The starting design was a 73-residue, three-helix minibinder that rested its second and third helices against the target, a Thermococci protein containing the ligand-binding domain of an AsnC/Lrp transcription regulator. All structures and binding outcomes described here were computed, and none was measured experimentally.

Target sequence: MPLGIYILKTVPGKEKEVQKKLLEEFEFDEAYVVTGQFDIIAKIFVPLTRRGFEELKERIAELEGVKEVKYLEAIV

Starting binder sequence: SPEASRRILERAERRVERAAGSRRALERLLNANNRAFEELVRRYPGSPFMAAADRVFFPIYVMIKRALRRLSQ

In silico complex, binder last:
């Protein structure tokens, strides 16, 4: 099953709201609010192609409270 | 085609709704969806045809996972 890893920056104070949307609207397997340069790290095992993961990134970027999202491709 | 994808998703939605009260039935649907995707990718790697697969397999995955989460409260 393909794995997608996403790191996000959010609007300050929107971290929990965005985390909840990832878990409940997108059915992410894991989503953690973190400290550092990024606010959320999230993982999803899902039947998508590489292009599909890029499109998912764009959909996440459209969520209210999301300032930036990067897709990290798993090499294994 | 977009029309064919829409019909597939409508049928899948009804199957998921009928299975919504049974974890076992939902897990069978999830496994079948995942296996079909993996088989398609294995058989046709790098095909432009694969863009259509994303429009089918991902929404079905989300439908099933959402139904499973609801059973778990």
């Amino acid at each position: 099953m393909p794995l997608g890893i996403y790191i996000l920056k959010t609007v300050p104070g929107k971290e929990k709201e965005v985390q909840k949307k990832l878990l409940e609207e997108f059915e992410f397997d894991e989503a953690y609010v973190v400290t550092g340069q990024f606010d959320i790290i999230a993982k999803i095992f899902v039947p998508l192609t590489r292009r599909g993961f890029e499109e998912l990134k764009e959909r996440i970027a459209e969520l209210e409270g999301v300032k930036e999202v990067k897709y990290l491709e798993a090499i294994v | 085609s977009p029309e064919a994808s829409r019909r597939i998703l409508e049928r899948a939605e009804r199957r998921v709704e009928r299975a919504a009260g049974s974890r076992r039935a939902l897990e069978r649907l999830l496994n079948a969806n995942n296996r079909a995707f993996e088989e398609l990718v294995r058989r046709y790697p790098g095909s432009p045809f694969m863009a259509a697969a994303d429009r089918v397999f991902f929404p079905i995955y989300v439908m099933i996972k959402r139904a499973l989460r609801r059973l778990s409260q």

The binder's Phe37, Phe57, Phe58 and Tyr61 gathered around the target's Val46–Pro47–Leu48 loop, while binder Asp54 hydrogen-bonded to target Thr49 and Gly52. Further along helix 3, Lys65, Arg66 and Arg69 formed salt bridges with the target's Glu27 and Asp29. Each variant was made from the baseline, the best binder so far, and compared with it.

The first mutation, Phe57His, replaced a helix 3 ring that lay against target Pro47. It was predicted to improve binding greatly and was carried into the baseline. Histidine kept the contact and added a hydrogen bond to the Pro47 backbone, while the binder's Asn34 and Glu38 also came to touch that proline. A ring able to both cover proline and donate a hydrogen bond probably suited this loop.

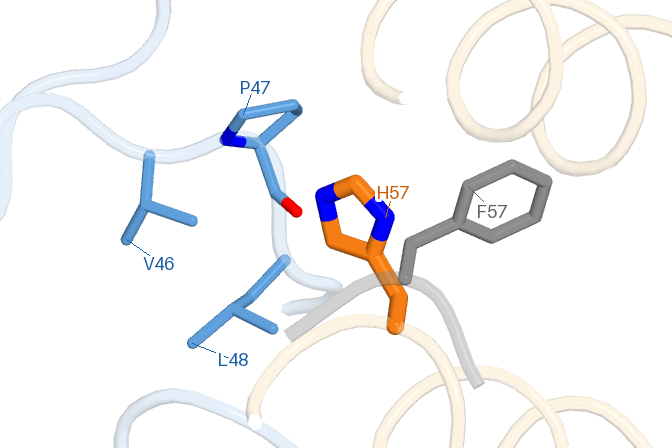
Phe57His beside target Val46, Pro47 and Leu48, with the old side chain in gray, the new one in orange and target residues in blue. These views use one predicted model apiece and draw its polar contacts as dashes; some don't hold up in repeat predictions, and the text doesn't count them.

Asp54Ala+Phe58Ala shortened two helix 3 side chains. Asp54 had hydrogen-bonded to target Thr49 and Gly52, and Phe58 had nestled among target Phe26, Ile44, Val46, Leu48 and Leu56. The variant was predicted to bind far more weakly and was discarded. No reliable bound arrangement emerged. Alanine could presumably replace neither the polar anchor nor the hydrophobic bulk, although the two losses could not be separated.

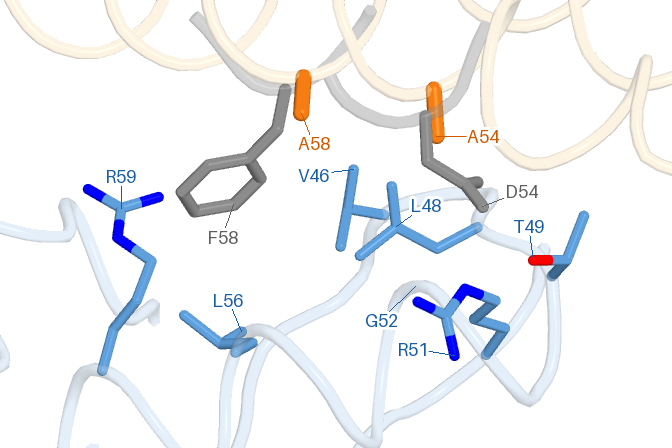
Phe58Ala and Asp54Ala, laid onto the baseline pose, near target Val46, Leu48, Thr49, Gly52 and Leu56.

In Phe37Asn+Tyr61Ile, the original phenylalanine on helix 2 had covered target Pro47 and Leu48. The tyrosine had lain along the target's Ile44–Val46 stretch, hydrogen-bonding to the Phe45 backbone. Together the mutations were predicted to be very harmful and were dropped. The binder's placement became uncertain, possibly because smaller side chains could not cover this nonpolar surface as the rings had.

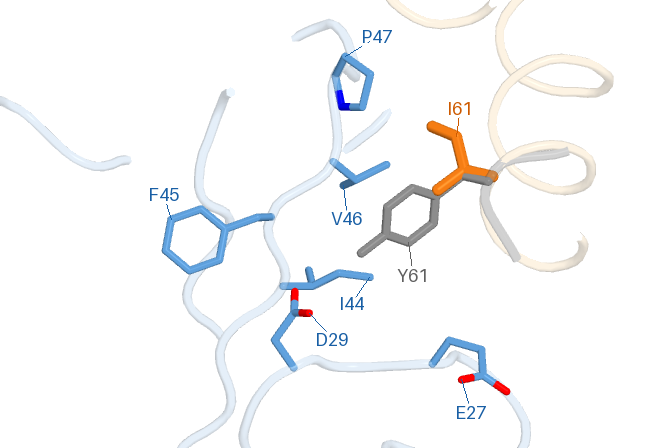
Tyr61Ile with target Ile44, Phe45, Val46 and Pro47.

Arg18Ala+His57Phe changed a helix 1 arginine with no lasting target contact and the histidine bonded to target Pro47. This pair was predicted to impair binding severely and was not kept. Phenylalanine still touched Pro47, but the backbone hydrogen bond disappeared. That mirrored the first variant and supported a role for the bond, though Arg18Ala may also have contributed.

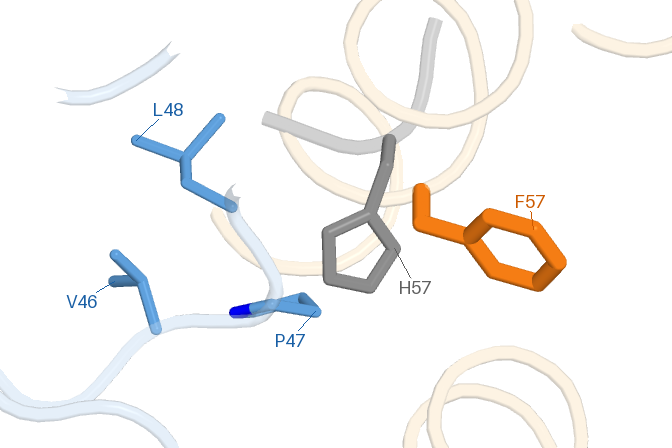
His57Phe next to target Val46, Pro47 and Leu48.

Arg15Ile altered another helix 1 residue that had no consistent contact with the target. Much weaker binding was predicted, so Arg15 stayed. Isoleucine made no steady contact either, although binder Asn34 and Glu38 lost touch with target Pro47. The contacts did not explain so large an effect.

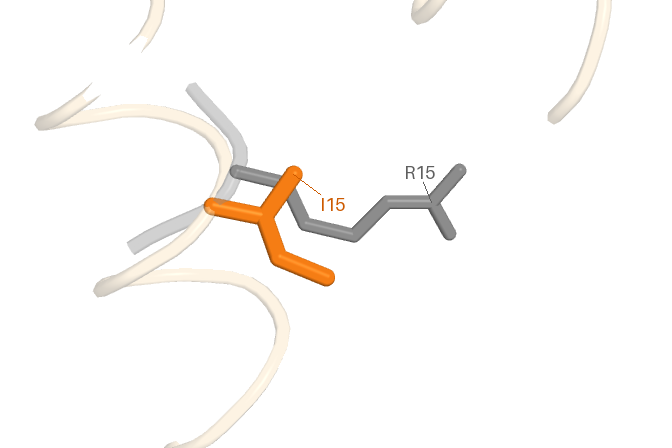
Arg15Ile, with no target residue near enough to be drawn.

Asp54Asn+Arg66Leu removed two charges from helix 3. Asp54 had bonded to target Thr49 and Gly52, while Arg66 had paired with target Glu27 and bonded to the Glu25 backbone. The combination was predicted to be highly harmful and was rejected. The complex could not be modelled with confidence. Asparagine is a weaker hydrogen-bond acceptor than aspartate and leucine cannot form a salt bridge, so either could have been responsible.

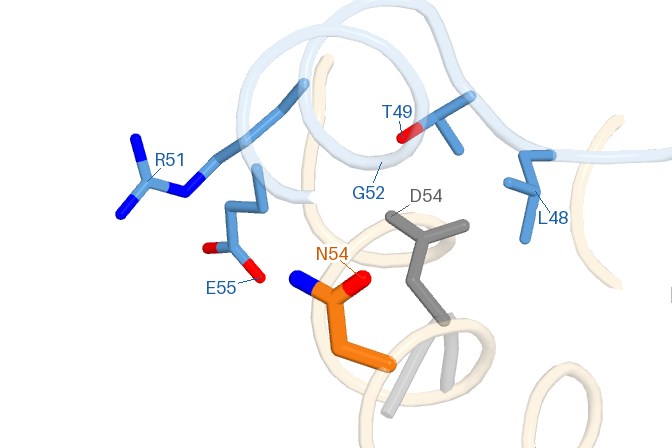
Asp54Asn, laid onto the baseline pose, with target Thr49, Arg51 and Gly52.

Asp54Glu lengthened the acid that bonded to the target's Thr49 side chain and to the backbone at Thr49 and Gly52. It was predicted to impair binding and was set aside. Glutamate retained the Thr49 bonds but lost the one to Gly52, suggesting that the longer side chain fitted less well in this particular baseline.

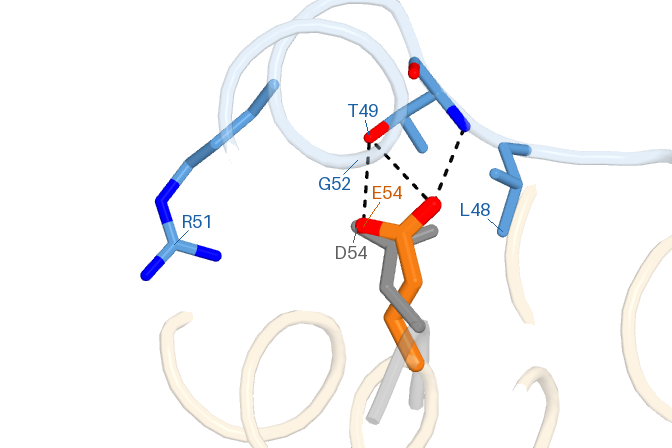
Asp54Glu among target Leu48, Thr49, Arg51 and Gly52.

Arg55Gln+Tyr61Gln replaced an arginine that paired with target Glu55 but lay near the like-charged target Arg51, along with the tyrosine on target Ile44–Val46. The variant was predicted to bind much more weakly and went no further. It had no dependable binding mode. Any relief of repulsion was perhaps outweighed by losing the salt bridge, the aromatic ring or both.

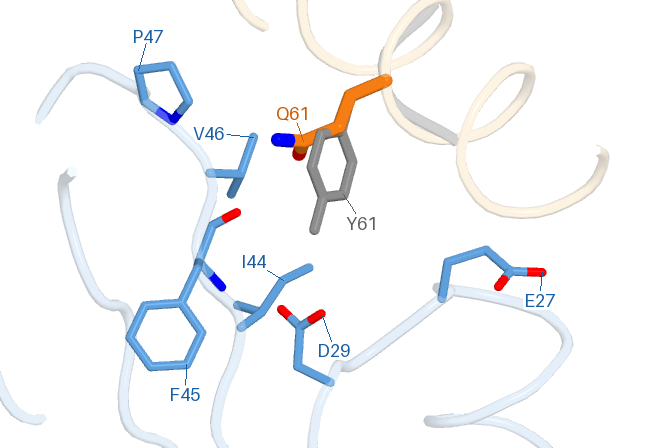
Tyr61Gln, laid onto the baseline pose, beside target Ile44, Phe45 and Val46.

Lys65Arg+Arg66Glu changed the helix 3 residues that formed salt bridges with target Asp29 and Glu27, respectively. The pair was predicted to impair binding greatly, and the baseline stood. No trustworthy complex was obtained. Placing glutamate against an acidic patch seemed the likelier cause, since Lys65Arg conserved charge, but neither mutation was tested alone.

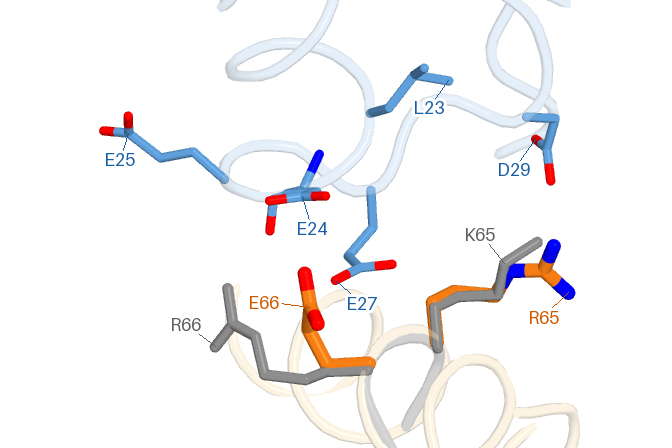
Arg66Glu and Lys65Arg, laid onto the baseline pose, facing target Glu25, Glu27 and Asp29.

Val62Asn changed a small nonpolar residue on helix 3 that touched target Glu27. It was predicted to be very harmful and was not retained. The binder no longer adopted a well-defined position on the target. Asparagine is polar and a poor helix former, so it may have disturbed the segment between the aromatic and basic residues.

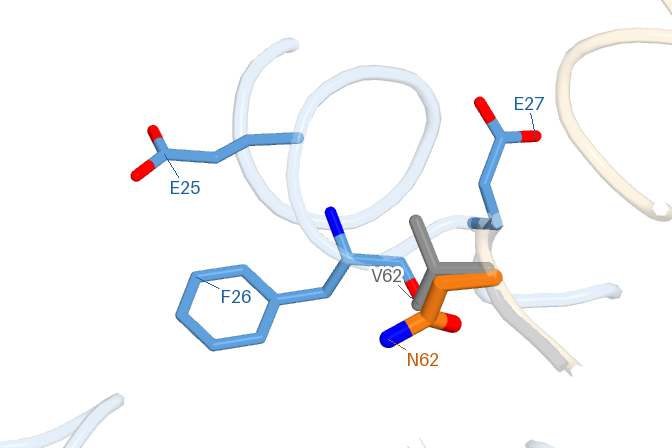
Val62Asn, laid onto the baseline pose, near target Glu25, Phe26 and Glu27.

Tyr61Arg replaced the ring lying across target Ile44, Phe45 and Val46. Far weaker binding was predicted, and tyrosine remained. The bound geometry was uncertain. Despite the target's nearby acids, a flexible, charged side chain was probably a poor substitute for a flat ring on this hydrophobic surface.

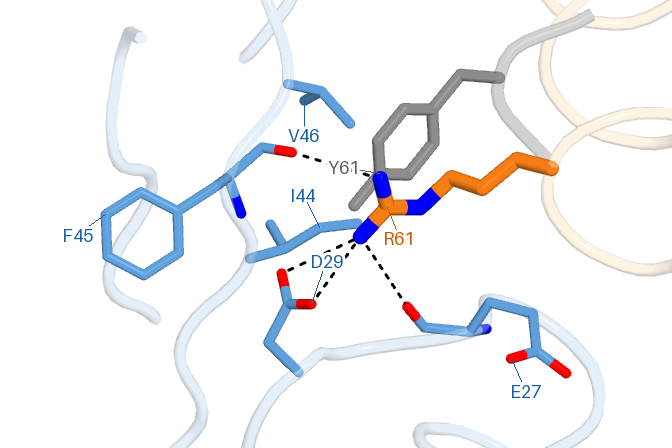
Tyr61Arg with target Glu27, Asp29, Ile44, Phe45 and Val46.

Phe37Trp+Tyr61Trp enlarged the rings that covered target Pro47–Leu48 and Ile44–Val46, respectively. The pair was predicted to impair binding strongly and was discarded. Trp37 additionally reached target Pro2 and Thr49 and bonded to the Pro47 backbone, while Trp61 gained target Glu27 and Pro47 but lost Phase-aligned contact with Phe45. Binder Asn34 and Glu38 no longer touched Pro47, so the extra bulk may have shifted neighboring residues out of place.

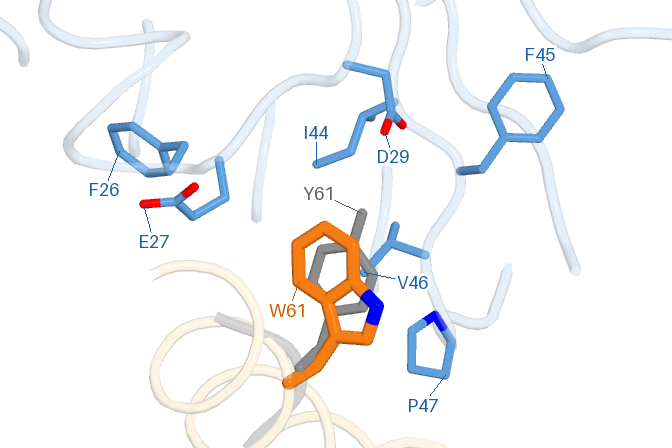
Tyr61Trp against target Glu27, Ile44, Phe45, Val46 and Pro47.

Glu38Met+Pro59Ala replaced a helix 2 glutamate touching target Pro47 and a helix 3 proline with no persistent target contact. The variant was predicted to bind more tightly and became the baseline. Met38 kept the Pro47 contact, binder Phe58 reached target Arg59, and binder Arg55 no longer crowded target Arg51. Methionine may have suited the nonpolar proline ring better, and alanine may have steadied helix 3, but their contributions were not isolated.

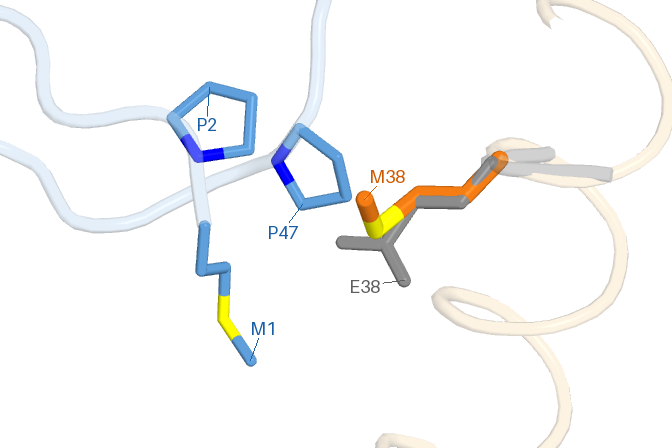
Glu38Met near target Met1, Pro2 and Pro47.

Arg55Asp+Val62Arg altered the arginine paired with target Glu55 and the valine touching target Glu27. These mutations were predicted to be very harmful and were dropped. Asp55 formed a salt bridge with target Arg51 instead. Arg62 touched target Phe26 and Glu27 but approached the positive target Arg59, and binder Phe58 lost target Leu48. Repulsion and disturbed packing may have outweighed the new ion pair.

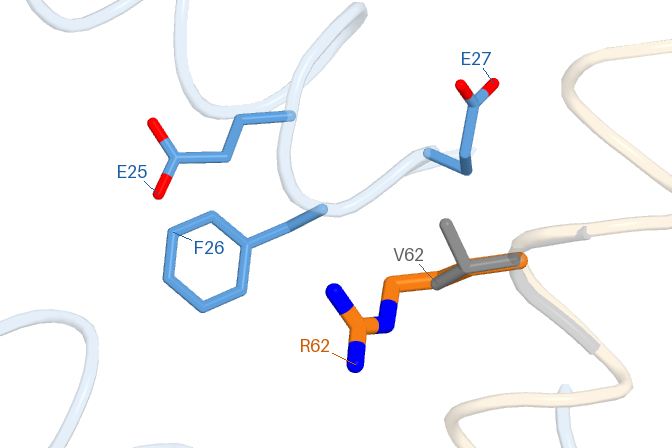
Val62Arg alongside target Glu25, Phe26 and Glu27.

Arg24Glu+Asp54Glu combined a helix 2 site lacking steady target contact with the acid bonded to target Thr49 and Gly52. The pair was predicted to be harmless but no more helpful than the baseline, which was retained. Binder Glu24 made no lasting contact. This time Glu54 kept the Gly52 bond and formed a salt bridge with target Arg51, suggesting that its fit depended on the surrounding sequence.

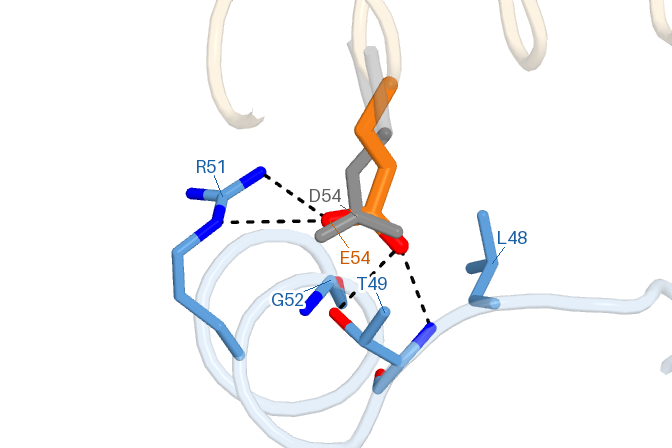
Asp54Glu with target Leu48, Thr49, Arg51 and Gly52.

Asp54Phe+Arg66Ile put hydrophobic residues in place of the anchor at target Thr49 and Gly52 and an arginine paired with target Glu27. The variant was predicted to bind far more weakly and was rejected. No convincing complex formed, plausibly because neither replacement could satisfy its predecessor's polar partners.

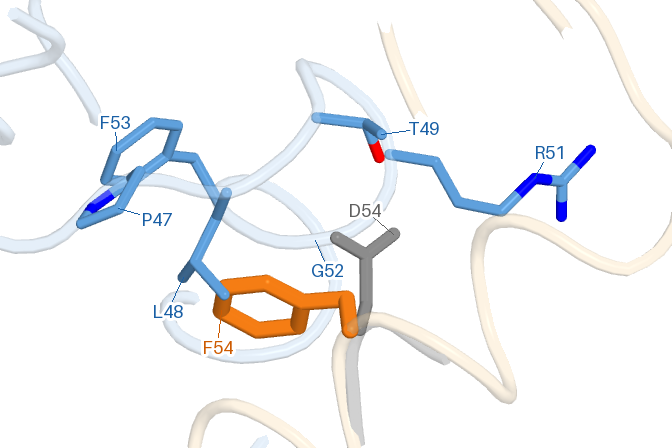
Asp54Phe, laid onto the baseline pose, near target Leu48, Thr49, Arg51 and Gly52.

Asp54Glu+Tyr61Phe revisited the acid at target Thr49 and Gly52 and removed the tyrosine hydroxyl. In this baseline, Tyr61 had touched target Ile44 and Val46 and bonded to the Glu27 backbone. The pair was predicted to improve binding and was adopted as the baseline. Glu54 preserved the hydrogen bonds and added contact with target Leu48 and a salt bridge to target Arg51. Phe61 kept the nonpolar contacts, implying that the hydroxyl was dispensable here. Similar Glu54 contacts had brought no gain alongside Arg24Glu, so Phe61 may have contributed, but it was never tested alone.

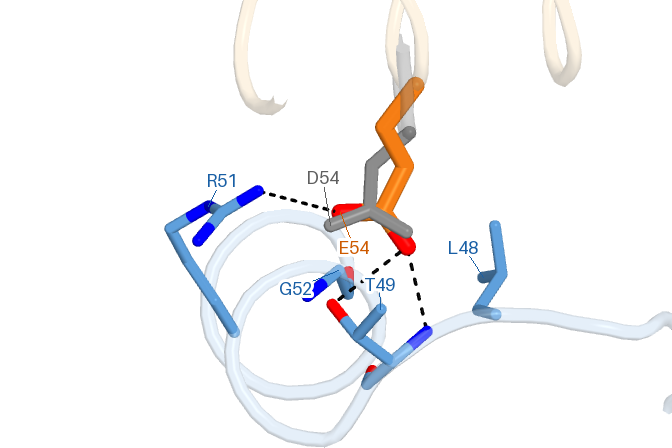
Asp54Glu beside target Leu48, Thr49, Arg51 and Gly52.

Pro2Glu changed a residue at the start of helix 1 that had no stable target contact. It was predicted to leave binding essentially unchanged and was not carried forward. Glutamate likewise made no steady contact, consistent with a site away from the interface.

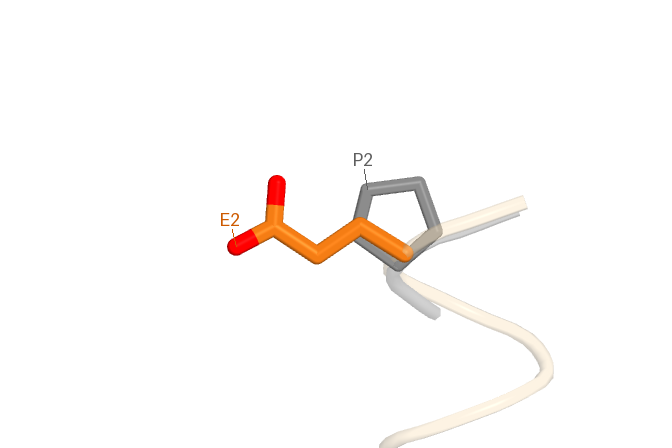
Pro2Glu, with no target residue close enough to be shown.

The best design overall carried Glu38Met+Asp54Glu+Phe57His+Pro59Ala+Tyr61Phe. Its interface was modelled with confidence, and it was predicted to bind far more tightly than the starting design.

Final binder sequence: SPEASRRILERAERRVERAAGSRRALERLLNANNRAFMELVRRYPGSPFMAAAERVHFAIFVMIKRALRRLSQ

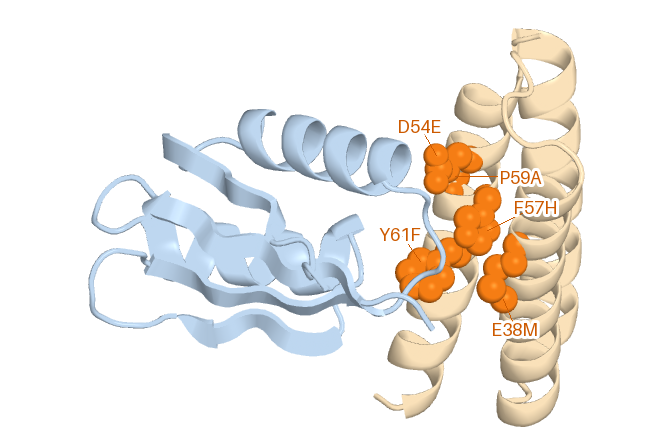
The final complex, with the target in pale blue, the binder in pale orange and side chains that differ from the start as orange spheres.

For this target, the predictions favored a binder that gripped the Pro47 loop with both packing and hydrogen bonds. Binder His57 covered target Pro47 and bonded to its backbone, with Phe37 and Met38 alongside. Binder Phe58 sat among target Phe26, Ile44, Val46, Leu48 and Leu56, and position 61 was best served by phenylalanine or tyrosine against target Ile44 and Val46. Position 54 favored an acid bonded to target Thr49 and Gly52, with glutamate faring well only in backgrounds where it also reached target Arg51. Binder Lys65, Arg66 and Arg69 supplied positive charge opposite target Glu27 and Asp29, Arg55 paired with target Glu55, and valine remained preferred at 62.

The predictions disfavored arginine at binder position 61, asparagine at 62 and, unexpectedly, isoleucine at 15, outside the interface. With less certainty, because the mutations came in pairs, they also argued against shrinking the aromatic residues or enlarging them to tryptophan, removing the charge at 54, and placing hydrophobic or acidic side chains at 66.